# Fitting a nanobody to an anti-sigma factor antagonist

How do you cover a greasy patch of protein without stranding the polar groups around it? That was the problem posed by this anti-sigma factor antagonist, where helices rich in isoleucine and valine lay beside a loop with exposed backbone.

The target, possibly one domain of the full protein: MTDPTLTATRRTHAGGATVLAVAGELDHHTAPELTRLIQEEPFGPALPVLIDLSGLTYCDSTGITVLIGADRQAREAGAPLVLVGVTADQMHVFRIIGLDQLFTFQPTVEDAIEALRA

The starting nanobody: QVQLVESGGGLVQAGGSLRLSCAASGSISSFLSGGWYRQAPGKQRELVAVIYGERYTFYADSVEGRSTISSDNAKNTVYLQLSSLKPEDTAVYYCNAVEPIGGNIFNPKEYWGQGTQVTVSS

Predicted complex (target, then binder):
């Protein structure tokens, strides 16, 4: 078996939040895997979704488009969506391209869960 | 190798409008974003507006409702329309663009123009 260049998995965190963990390279070739997980996700006001980017090693503009699509879908359903695990260097890039204002960020899954209880 | 050149600045009375243009010497279709920043005397450079992917726009609070950023890939140009100008909008306005090195958005190369002066008189 060849190792996949992207690993995208779904798990349920204690307390009911969905965590979509992304590891590896998110690009035009691998984006369909994450898109499928997002399309299968039942978004709703009591159904928080966390996208864990801590394992992300590469991301192109197609990968970003998938994340924007997830945010749009969450907003349409009134669901909380949070990006977690973004490094300080990556956050700087989000700021210079303006996407820091679009997404909600937390350092870790645990931080995101705590913020959602408040 | 890509050069950004701003134009459209000048002197305008309060309440007036200006359209700033930022022309690139190469194709901007590969760029993630284009943006406008400004720097008033004695102040730090601050974000005014950004356009990502030709369609997602973000504005600083100080200009929200009074500005529109847009792009025209056929002309390799990013525009900033400013209206209801105030004396506090007086600054040098800089154009910025971001290119992903090797396609990786987390390895950006930033391009900056030389700036165009906007002066708003009362």
């Amino acid at each position: 078996m060849t190792d996949p260049t992207l690993t995208a998995t779904r798990r349920t965190h204690a307390g009911g939040a969905t965590v979509l963990a992304v590891a590896g390279e998110l690009d035009h070739h691998t984006a369909p895997e994450l898109t499928r997980l997002i399309q299968e996700e039942p978004f709703g006001p009591a159904l928080p979704v966390l996208i864990d980017l801590s394992g992300l090693t590469y991301c192109d503009s197609t990968g970003i488009t998938v994340l924007i699509g997830a945010d749009r879908q969450a907003r349409e359903a009134g669901a909380p969506l949070v990006l977690v695990g973004v490094t300080a260097d990556q956050m700087h890039v989000f700021r210079i391209i303006g996407l820091d204002q679009l997404f909600t960020f937390q350092p870790t899954v645990e931080d995101a869960i705590e913020a959602l209880r408040a | 190798q890509v050069q950004l050149v701003e134009s459209g600045g000048g002197l305008v009375q309060a309440g007036g409008s200006l359209r700033l243009s930022c022309a690139a010497s190469g194709s901007i279709s590969s760029f993630l974003s284009g943006g406008w920043y400004r720097q008033a005397p004695g102040k730090q450079r601050e974000l005014v507006a950004v356009i990502y992917g030709e369609r997602y726009t973000f504005y600083a609070d100080s200009v929200e409702g009074r500005s529109t950023i847009s792009s025209d890939n056929a002309k390799n140009t990013v525009y900033l329309q400013l209206s209801s100008l105030k004396p506090e909008d007086t600054a040098v306005y800089y154009c910025n663009a971001v290119e992903p090195i090797g396609g990786n958005i987390f390895n950006p190369k930033e391009y900056w123009g030389q700036g165009t002066q906007v002066t708003v008189s009362s």

All structures and binding effects here came from computation, and none was measured. Numbering runs sequentially along each chain, without an antibody scheme. Mutated residues are the binder's, and the partners they touch are the target's. Each candidate was built on, and compared with, the best design so far, the incumbent.

## The CDR3 tip and its flanks

We began with Tyr52Leu+Gly102Phe+Asn104Trp. Tyr52 lay against Ile64, Ile68, Ile97 and Leu99, while Gly102 hydrogen-bonded to Tyr58 and Asn104 to the backbone of Cys59. This candidate was predicted to bind far worse. The pose moved, leucine kept only Ile64 and Ile68, and both hydrogen bonds vanished. Tryptophan's broad new contact apparently could not compensate.

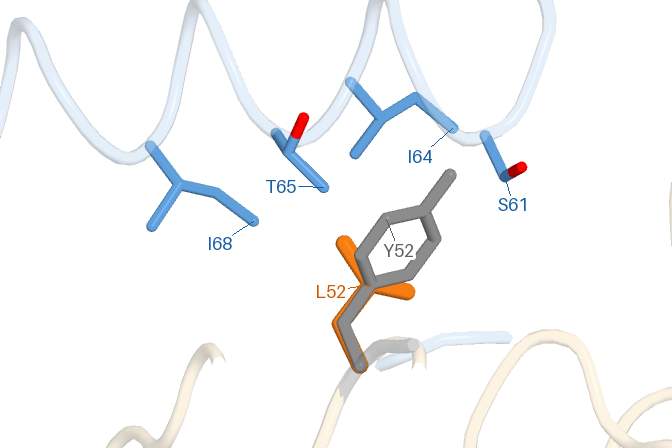
Tyr52Leu near the target's Ile64 and Ile68, with the old binder overlaid on the new pose; in close-ups, old side chains are gray, new ones orange and target residues blue. Only one of the repeated predictions is pictured each time, with dashes for its possible hydrogen bonds; the text follows the consensus of the predictions, so the two can differ.

Gly103Ile+Ile105Val+Phe106Glu stayed within CDR3. Gly103 skimmed the target's loop, Ile105 paired backbones with Cys59, and Phe106 nestled among Leu56, Cys59, Gln90, Val93 and Phe94. A much weaker binder was expected. No reliable pose emerged, perhaps because a carboxylate suited that oily pocket poorly.

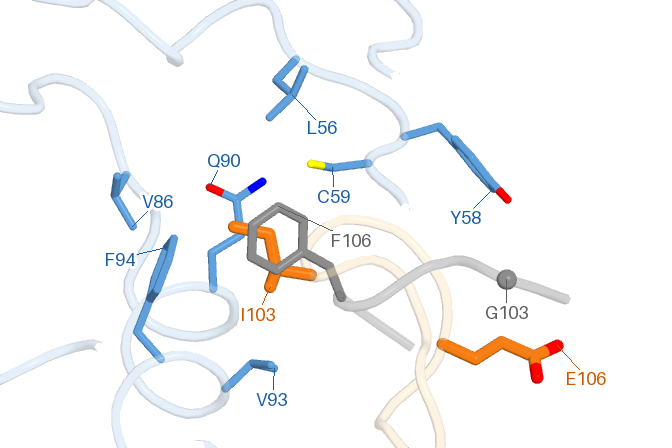
Gly103Ile and Phe106Glu, overlaid on the earlier pose, near the target's Tyr58, Cys59, Val93 and Phe94.

In Ser33Val+Tyr59Thr+Phe106Asn, the same pocket ring changed along with Ser33, which touched Ile97, and Tyr59, which grazed Gln101. The prediction was for much worse binding. Val33 kept Ile97, but the binder shifted and Asn106 settled against Asp89, suggesting that a small amide could not fill in for the ring.

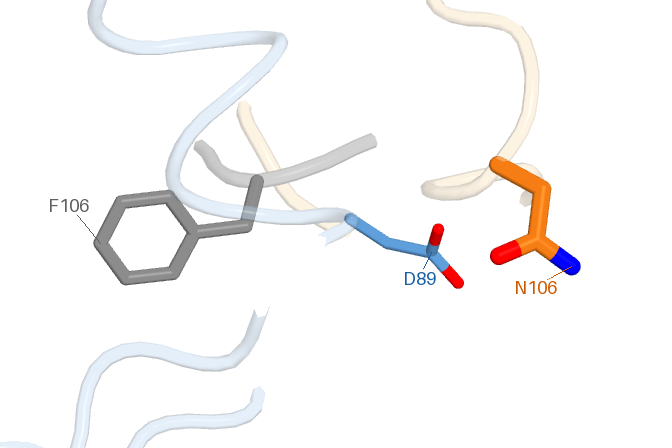
Phe106Asn and the target's Asp89, with the old binder overlaid on the new pose.

Phe58His+Gly103Ile+Phe106Ile altered the loop-skimming glycine and two rings, the pocket's Phe106 and Phe58, which covered Gly98, Leu99, Gln101 and Leu102. It was expected to be a far weaker binder. Its placement was too uncertain to read contacts or single out a cause.

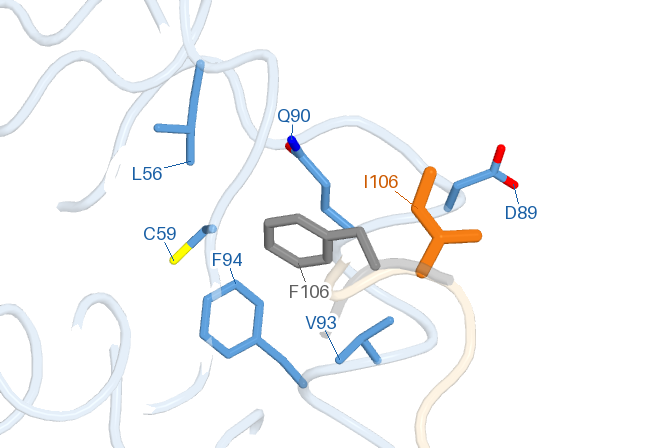
Phe106Ile with the target's Leu56, Cys59, Val93 and Phe94.

## The rim and the helical face

Ser30Gly+Arg55Glu+Lys109Pro changed two residues without steady contacts and reversed Arg55, which sat near the like-charged Arg72. Predicted binding was far worse. No dependable pose formed; if the reversal eased repulsion, glycine or proline may have disturbed the loops more.

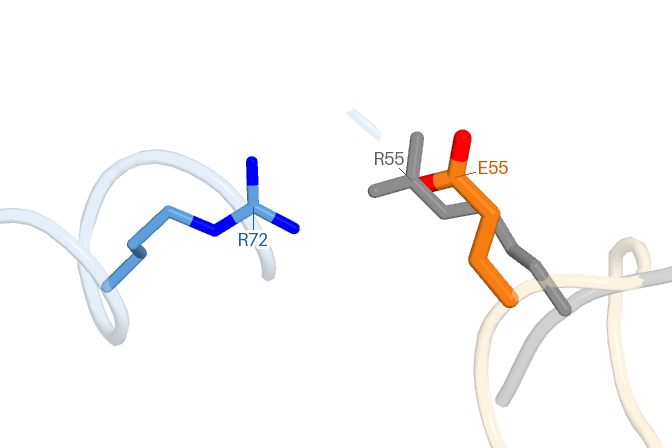
Arg55Glu, overlaid on the earlier pose, beside the target's Arg72.

Next came Ser33Tyr+Phe58Leu+Phe106Arg, replacing the serine at Ile97 and the rings over Leu99 and in the pocket. This one was predicted to bind about as well as the incumbent, which stayed. Leu58 lost contact and Arg106 merely brushed Asp89. In a shifted pose, however, Tyr33 hydrogen-bonded to the Ile96 backbone and CDR1 bonded to the target's Ser61, so a different grip may have offset the losses.

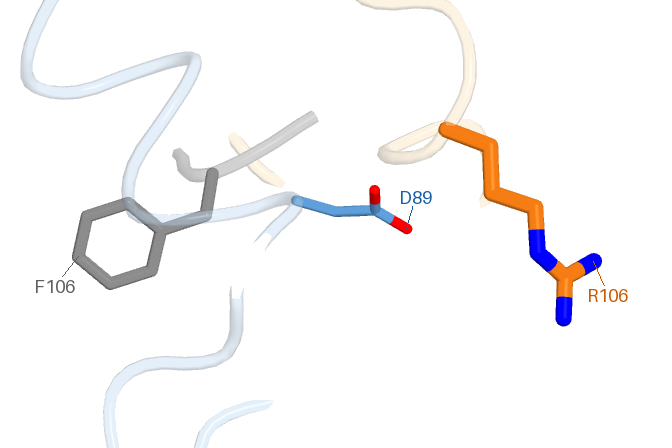
Phe106Arg and the target's Asp89, with the old binder overlaid on the new pose.

Arg55Gln+Tyr56Lys+Ile105Met involved the arginine near Arg72, a tyrosine that lay on Ile68 and hydrogen-bonded to Arg72, and the isoleucine against Cys59, Asp60 and Ile64. We were left expecting a much weaker binder. Gln55 had no steady partner, Lys56 scarcely reached Ile68, and Met105 traded Asp60 for Val93. Exchanging a ring for a positive charge near Arg72 was a plausible cost.

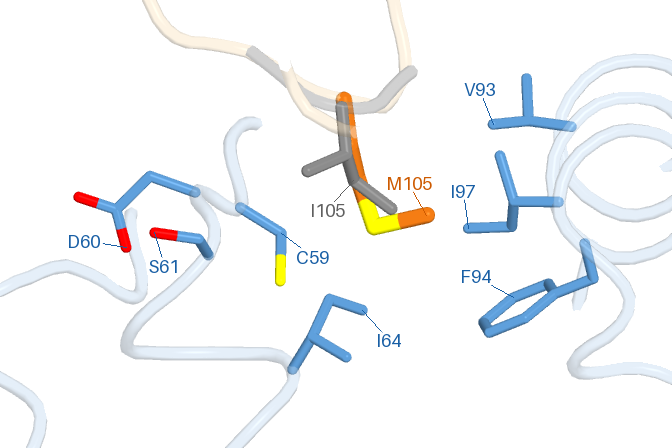
Ile105Met with the target's Cys59, Asp60, Ile64 and Val93.

Tyr56Trp+Gly102Glu+Ile105Leu revisited that tyrosine and isoleucine, plus the glycine bonded to Tyr58. It too was predicted to bind far worse. With no trustworthy pose, crowding at the CDR3 turn remained only a guess.

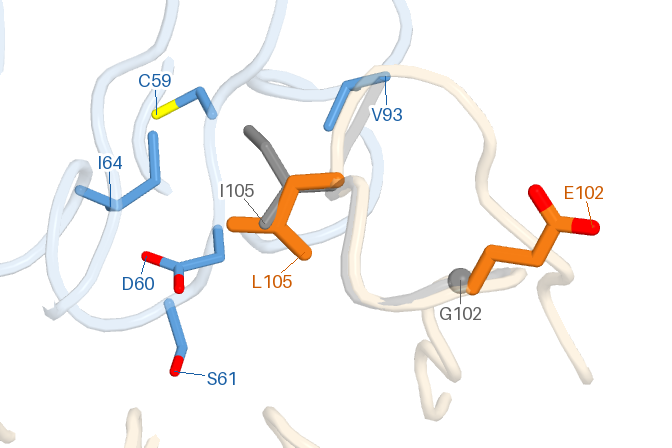
Ile105Leu and Gly102Glu with the target's Cys59, Asp60, Ser61 and Ile64.

Ser33Trp+Tyr56Ile+Glu110Ile made three sites greasier: the serine on Ile97, the tyrosine at Ile68 and Arg72, and the glutamate on Ile96. The candidate was expected to be a weaker binder. Trp33 spread across Ile64, Ile97 and Leu99, but the binder's Leu32 and Val50 came off Ile97, and Ile56 held only Ile68. Tryptophan may have simply displaced its neighbours.

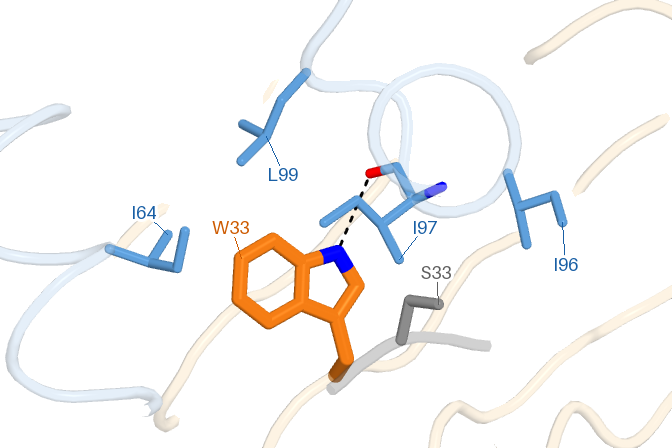
Ser33Trp with the target's Ile64, Ile97 and Leu99.

## Around Cys59 and Ile97

Phe58Leu+Ile105Val+Pro108Ile changed the ring over Leu99, the isoleucine paired with Cys59, and a proline resting on Val93 and Ile96. Predicted to bind better, it became the incumbent, carrying all three mutations forward. Val105 and Ile108 kept their predecessors' partners, while Leu58 made only glancing contact. The binder's Leu32 gained Ser61 and Ile64, and its Tyr52 left Ile64 but hydrogen-bonded to the Ile97 backbone. The binder seemed to have seated more comfortably, though no single mutation could be credited.

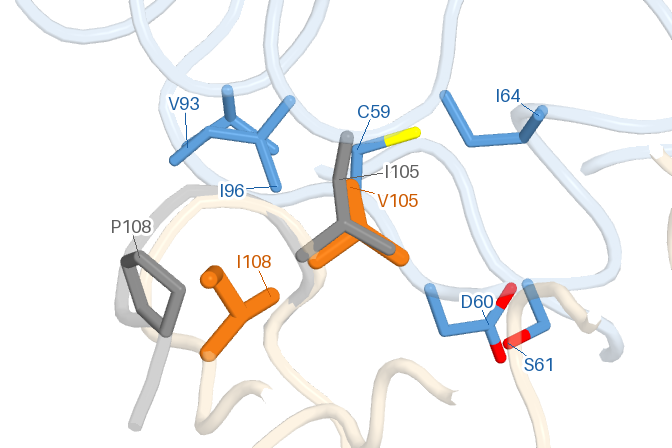
Ile105Val and Pro108Ile with the target's Cys59, Ile64, Val93 and Ile96.

Gly34Ile+Tyr52Ile+Tyr56Phe followed. Gly34 had no steady partner, Tyr52 held Ile68, Ile97 and Leu99, and Tyr56 now lay along Thr65, Ile68, Gly69 and Arg72. Predicted binding was essentially unchanged, and the incumbent stood. Ile52 kept only Leu99, while Phe56 touched Ile68 and Leu102 and the binder's Leu58 gained Gly98. The new packing may have balanced the lost.

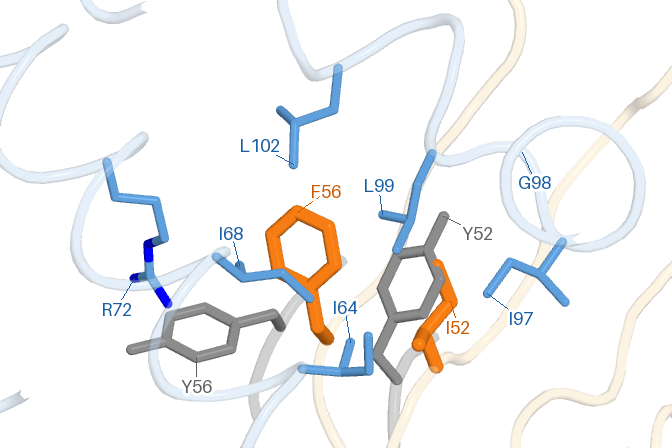
Tyr56Phe and Tyr52Ile with the target's Ile68, Arg72, Leu99 and Leu102.

Val50Leu+Tyr52Ile+Val105Ile repeated that Tyr52 mutation and enlarged two valines, one grazing Ile97 and one against Cys59, Asp60 and Ile64. A far weaker binder was expected. Leu50 reached Gly98, Ile52 again held only Leu99, and Ile105 kept the same partners, but the binder's Leu32 and Ser33 lost Ile64 and Ile97, respectively. Since Ile52 had just been tolerated, the added bulk was a reasonable suspect.

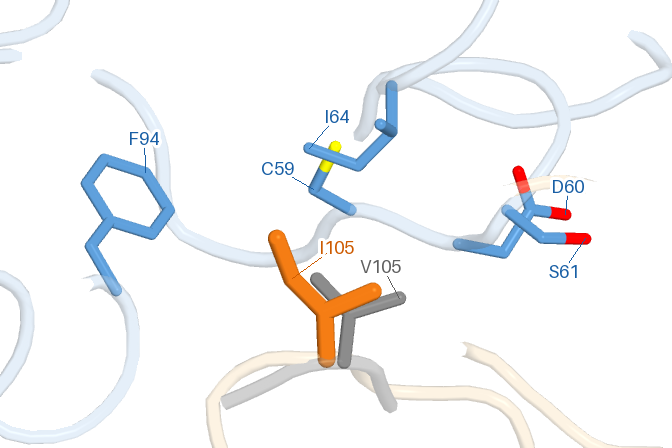
Val105Ile with the target's Cys59, Asp60 and Ile64.

Tyr52Asn+Tyr56Met+Glu110Asp replaced both tyrosines flanking Ile68 and shortened the glutamate on Ile96. It was predicted to bind much worse. Neither Asn52 nor Met56 held a steady contact, and Asp110 hardly met Ile96. Uncovering the helical face probably did much of the damage.

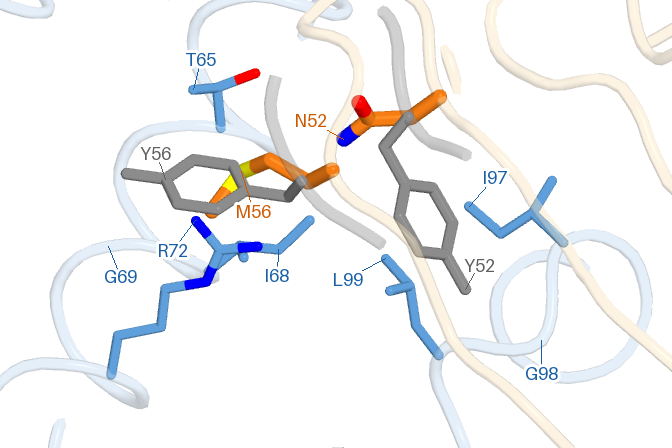
Tyr52Asn and Tyr56Met with the target's Ile68, Arg72, Ile97 and Leu99.

Val105Leu+Phe106Trp+Ile108Ala reworked the valine at Cys59, the pocket ring, and the isoleucine on Val93 and Ile96. Expected binding was again far weaker. Leu105 reached Val93 and Ile97 but left Asp60, Trp106 lost Leu56 and Val93, and Ala108 had no steady partner. Bulk seemed to have moved to the wrong places.

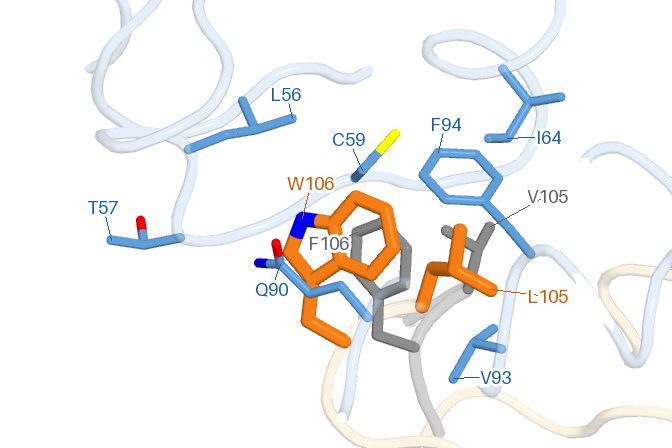
Phe106Trp and Val105Leu with the target's Cys59, Gln90, Val93 and Phe94.

Arg55Glu+Val105Ile+Lys109Pro combined the valine at Cys59 with two positions then lacking steady contacts. This candidate was predicted to bind far worse. Glu55 and Pro109 found no partners and Ile105 kept valine's, so those contacts explained little. As with the previous Val105Ile, the binder's Leu32 lost Ile64, hinting that one extra carbon altered the seating.

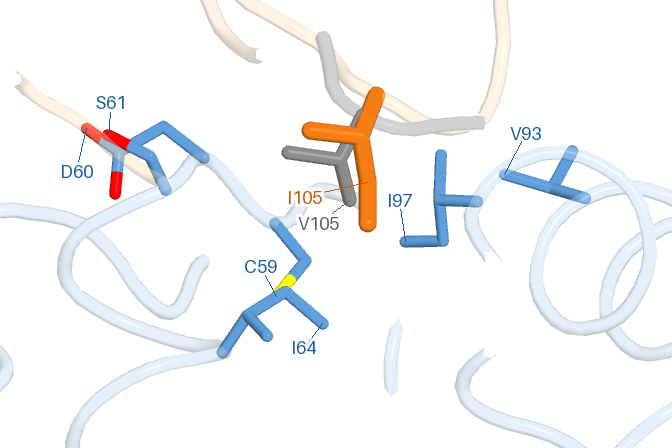
Val105Ile with the target's Cys59, Ser61, Ile64 and Ile97.

## CDR2 and the Ser61 to Arg72 stretch

Gly53Val+Glu54Gln+Tyr56Phe changed two residues with no steady partners and removed the hydroxyl from the ring lying between Thr65 and Arg72. Expected to be a stronger binder, it took over as incumbent with all three mutations. Val53 now rested on Ser61 and Thr65, Phe56 retained Thr65, Ile68 and Arg72, and Gln54 stayed clear. Valine's new packing was an attractive explanation, but was never tested alone.

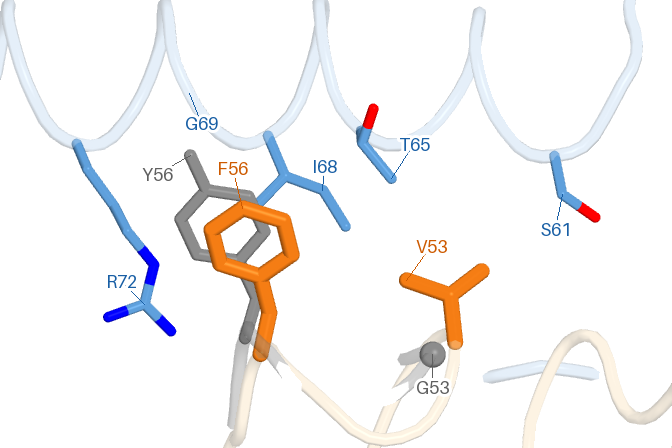
Tyr56Phe and Gly53Val with the target's Ser61, Thr65, Ile68 and Arg72.

Tyr52Trp+Thr57Val+Val105Leu altered the tyrosine bonded to Ile97, a threonine whose backbone bonded to Arg72, and the valine at Cys59. Much worse binding was predicted. Trp52 kept its hydrogen bond and reached Gly98 and Leu102, but Val57 lost Arg72, Leu105 left Asp60, and the binder's Phe106 lost Val93. Larger side chains may have pried neighbouring contacts loose.

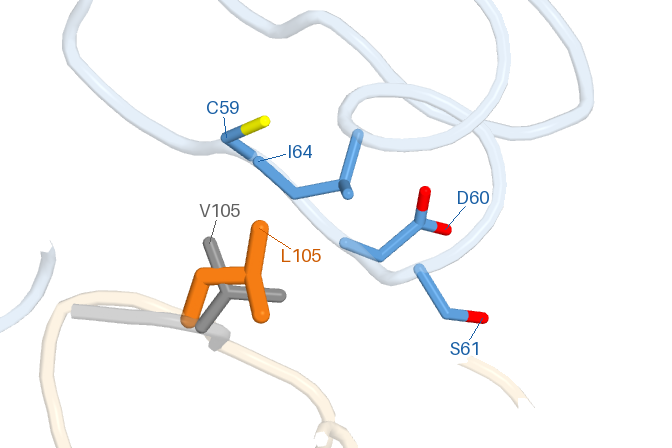
Val105Leu with the target's Cys59, Asp60, Ser61 and Ile64.

Leu32Phe+Val53Thr+Phe106Leu changed the leucine on Ser61, Ile64 and Ile97, the valine on Ser61 and Thr65, and the pocket ring. It was expected to be a much weaker binder. Phe32 kept its partners, Leu106 stayed in the pocket but missed Val93, and Thr53 only brushed Ser61. The binder's Phe56 also lost Thr65 and Arg72, suggesting that CDR2 had loosened.

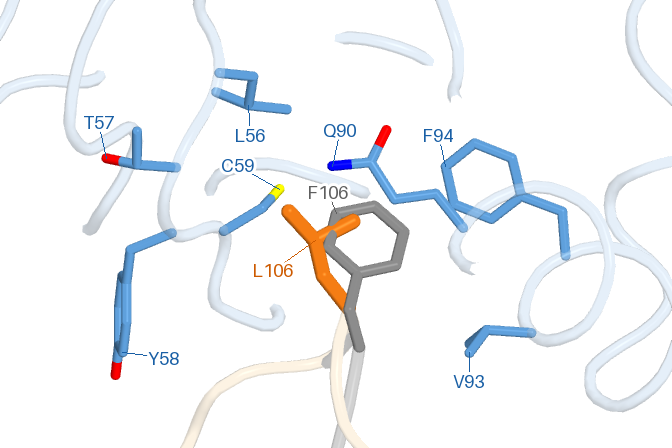
Phe106Leu with the target's Leu56, Cys59, Val93 and Phe94.

## What the site asked for

The best design overall carried Gly53Val+Glu54Gln+Tyr56Phe+Phe58Leu+Ile105Val+Pro108Ile. It had a confidently modelled interface and was predicted to bind far better than the starting nanobody.

Its sequence: QVQLVESGGGLVQAGGSLRLSCAASGSISSFLSGGWYRQAPGKQRELVAVIYVQRFTLYADSVEGRSTISSDNAKNTVYLQLSSLKPEDTAVYYCNAVEPIGGNVFNIKEYWGQGTQVTVSS

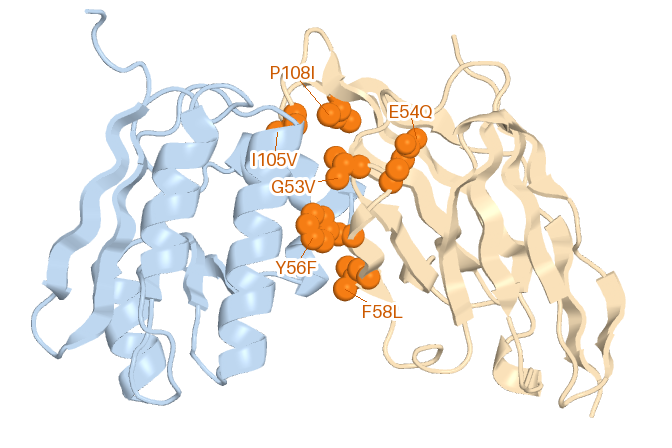
The final complex, with the target pale blue, the binder pale orange and side chains that differ from the start as orange spheres.

Because mutations came in groups, the lessons were inferences. In CDR3, the predictions favored glycines at 102 and 103, bonding to the target's Tyr58, and a compact valine at 105, pairing backbones with Cys59. They favored phenylalanine in the pocket at 106, and isoleucine at 108 over the target's Val93 and Ile96.

Across the helices, they favored the binder's Leu32 and a small residue at 33 against Ile97, and a tyrosine at 52 offering both packing and a hydrogen bond, although isoleucine was tolerated once. A small hydrophobe at 53 and phenylalanine at 56 covered the target's Ser61, Thr65 and Ile68, with the binder's Thr57 backbone holding Arg72.

They disfavored candidates that crowded the CDR3 turn, enlarged Val105, gave up the phenyl ring at 56, or paired Arg55Glu with Lys109Pro. Replacing Phe106 broke even only once, in a different pose. In these predictions, the target preferred close-fitting hydrophobic side chains, edged by backbone hydrogen bonds, over sheer bulk.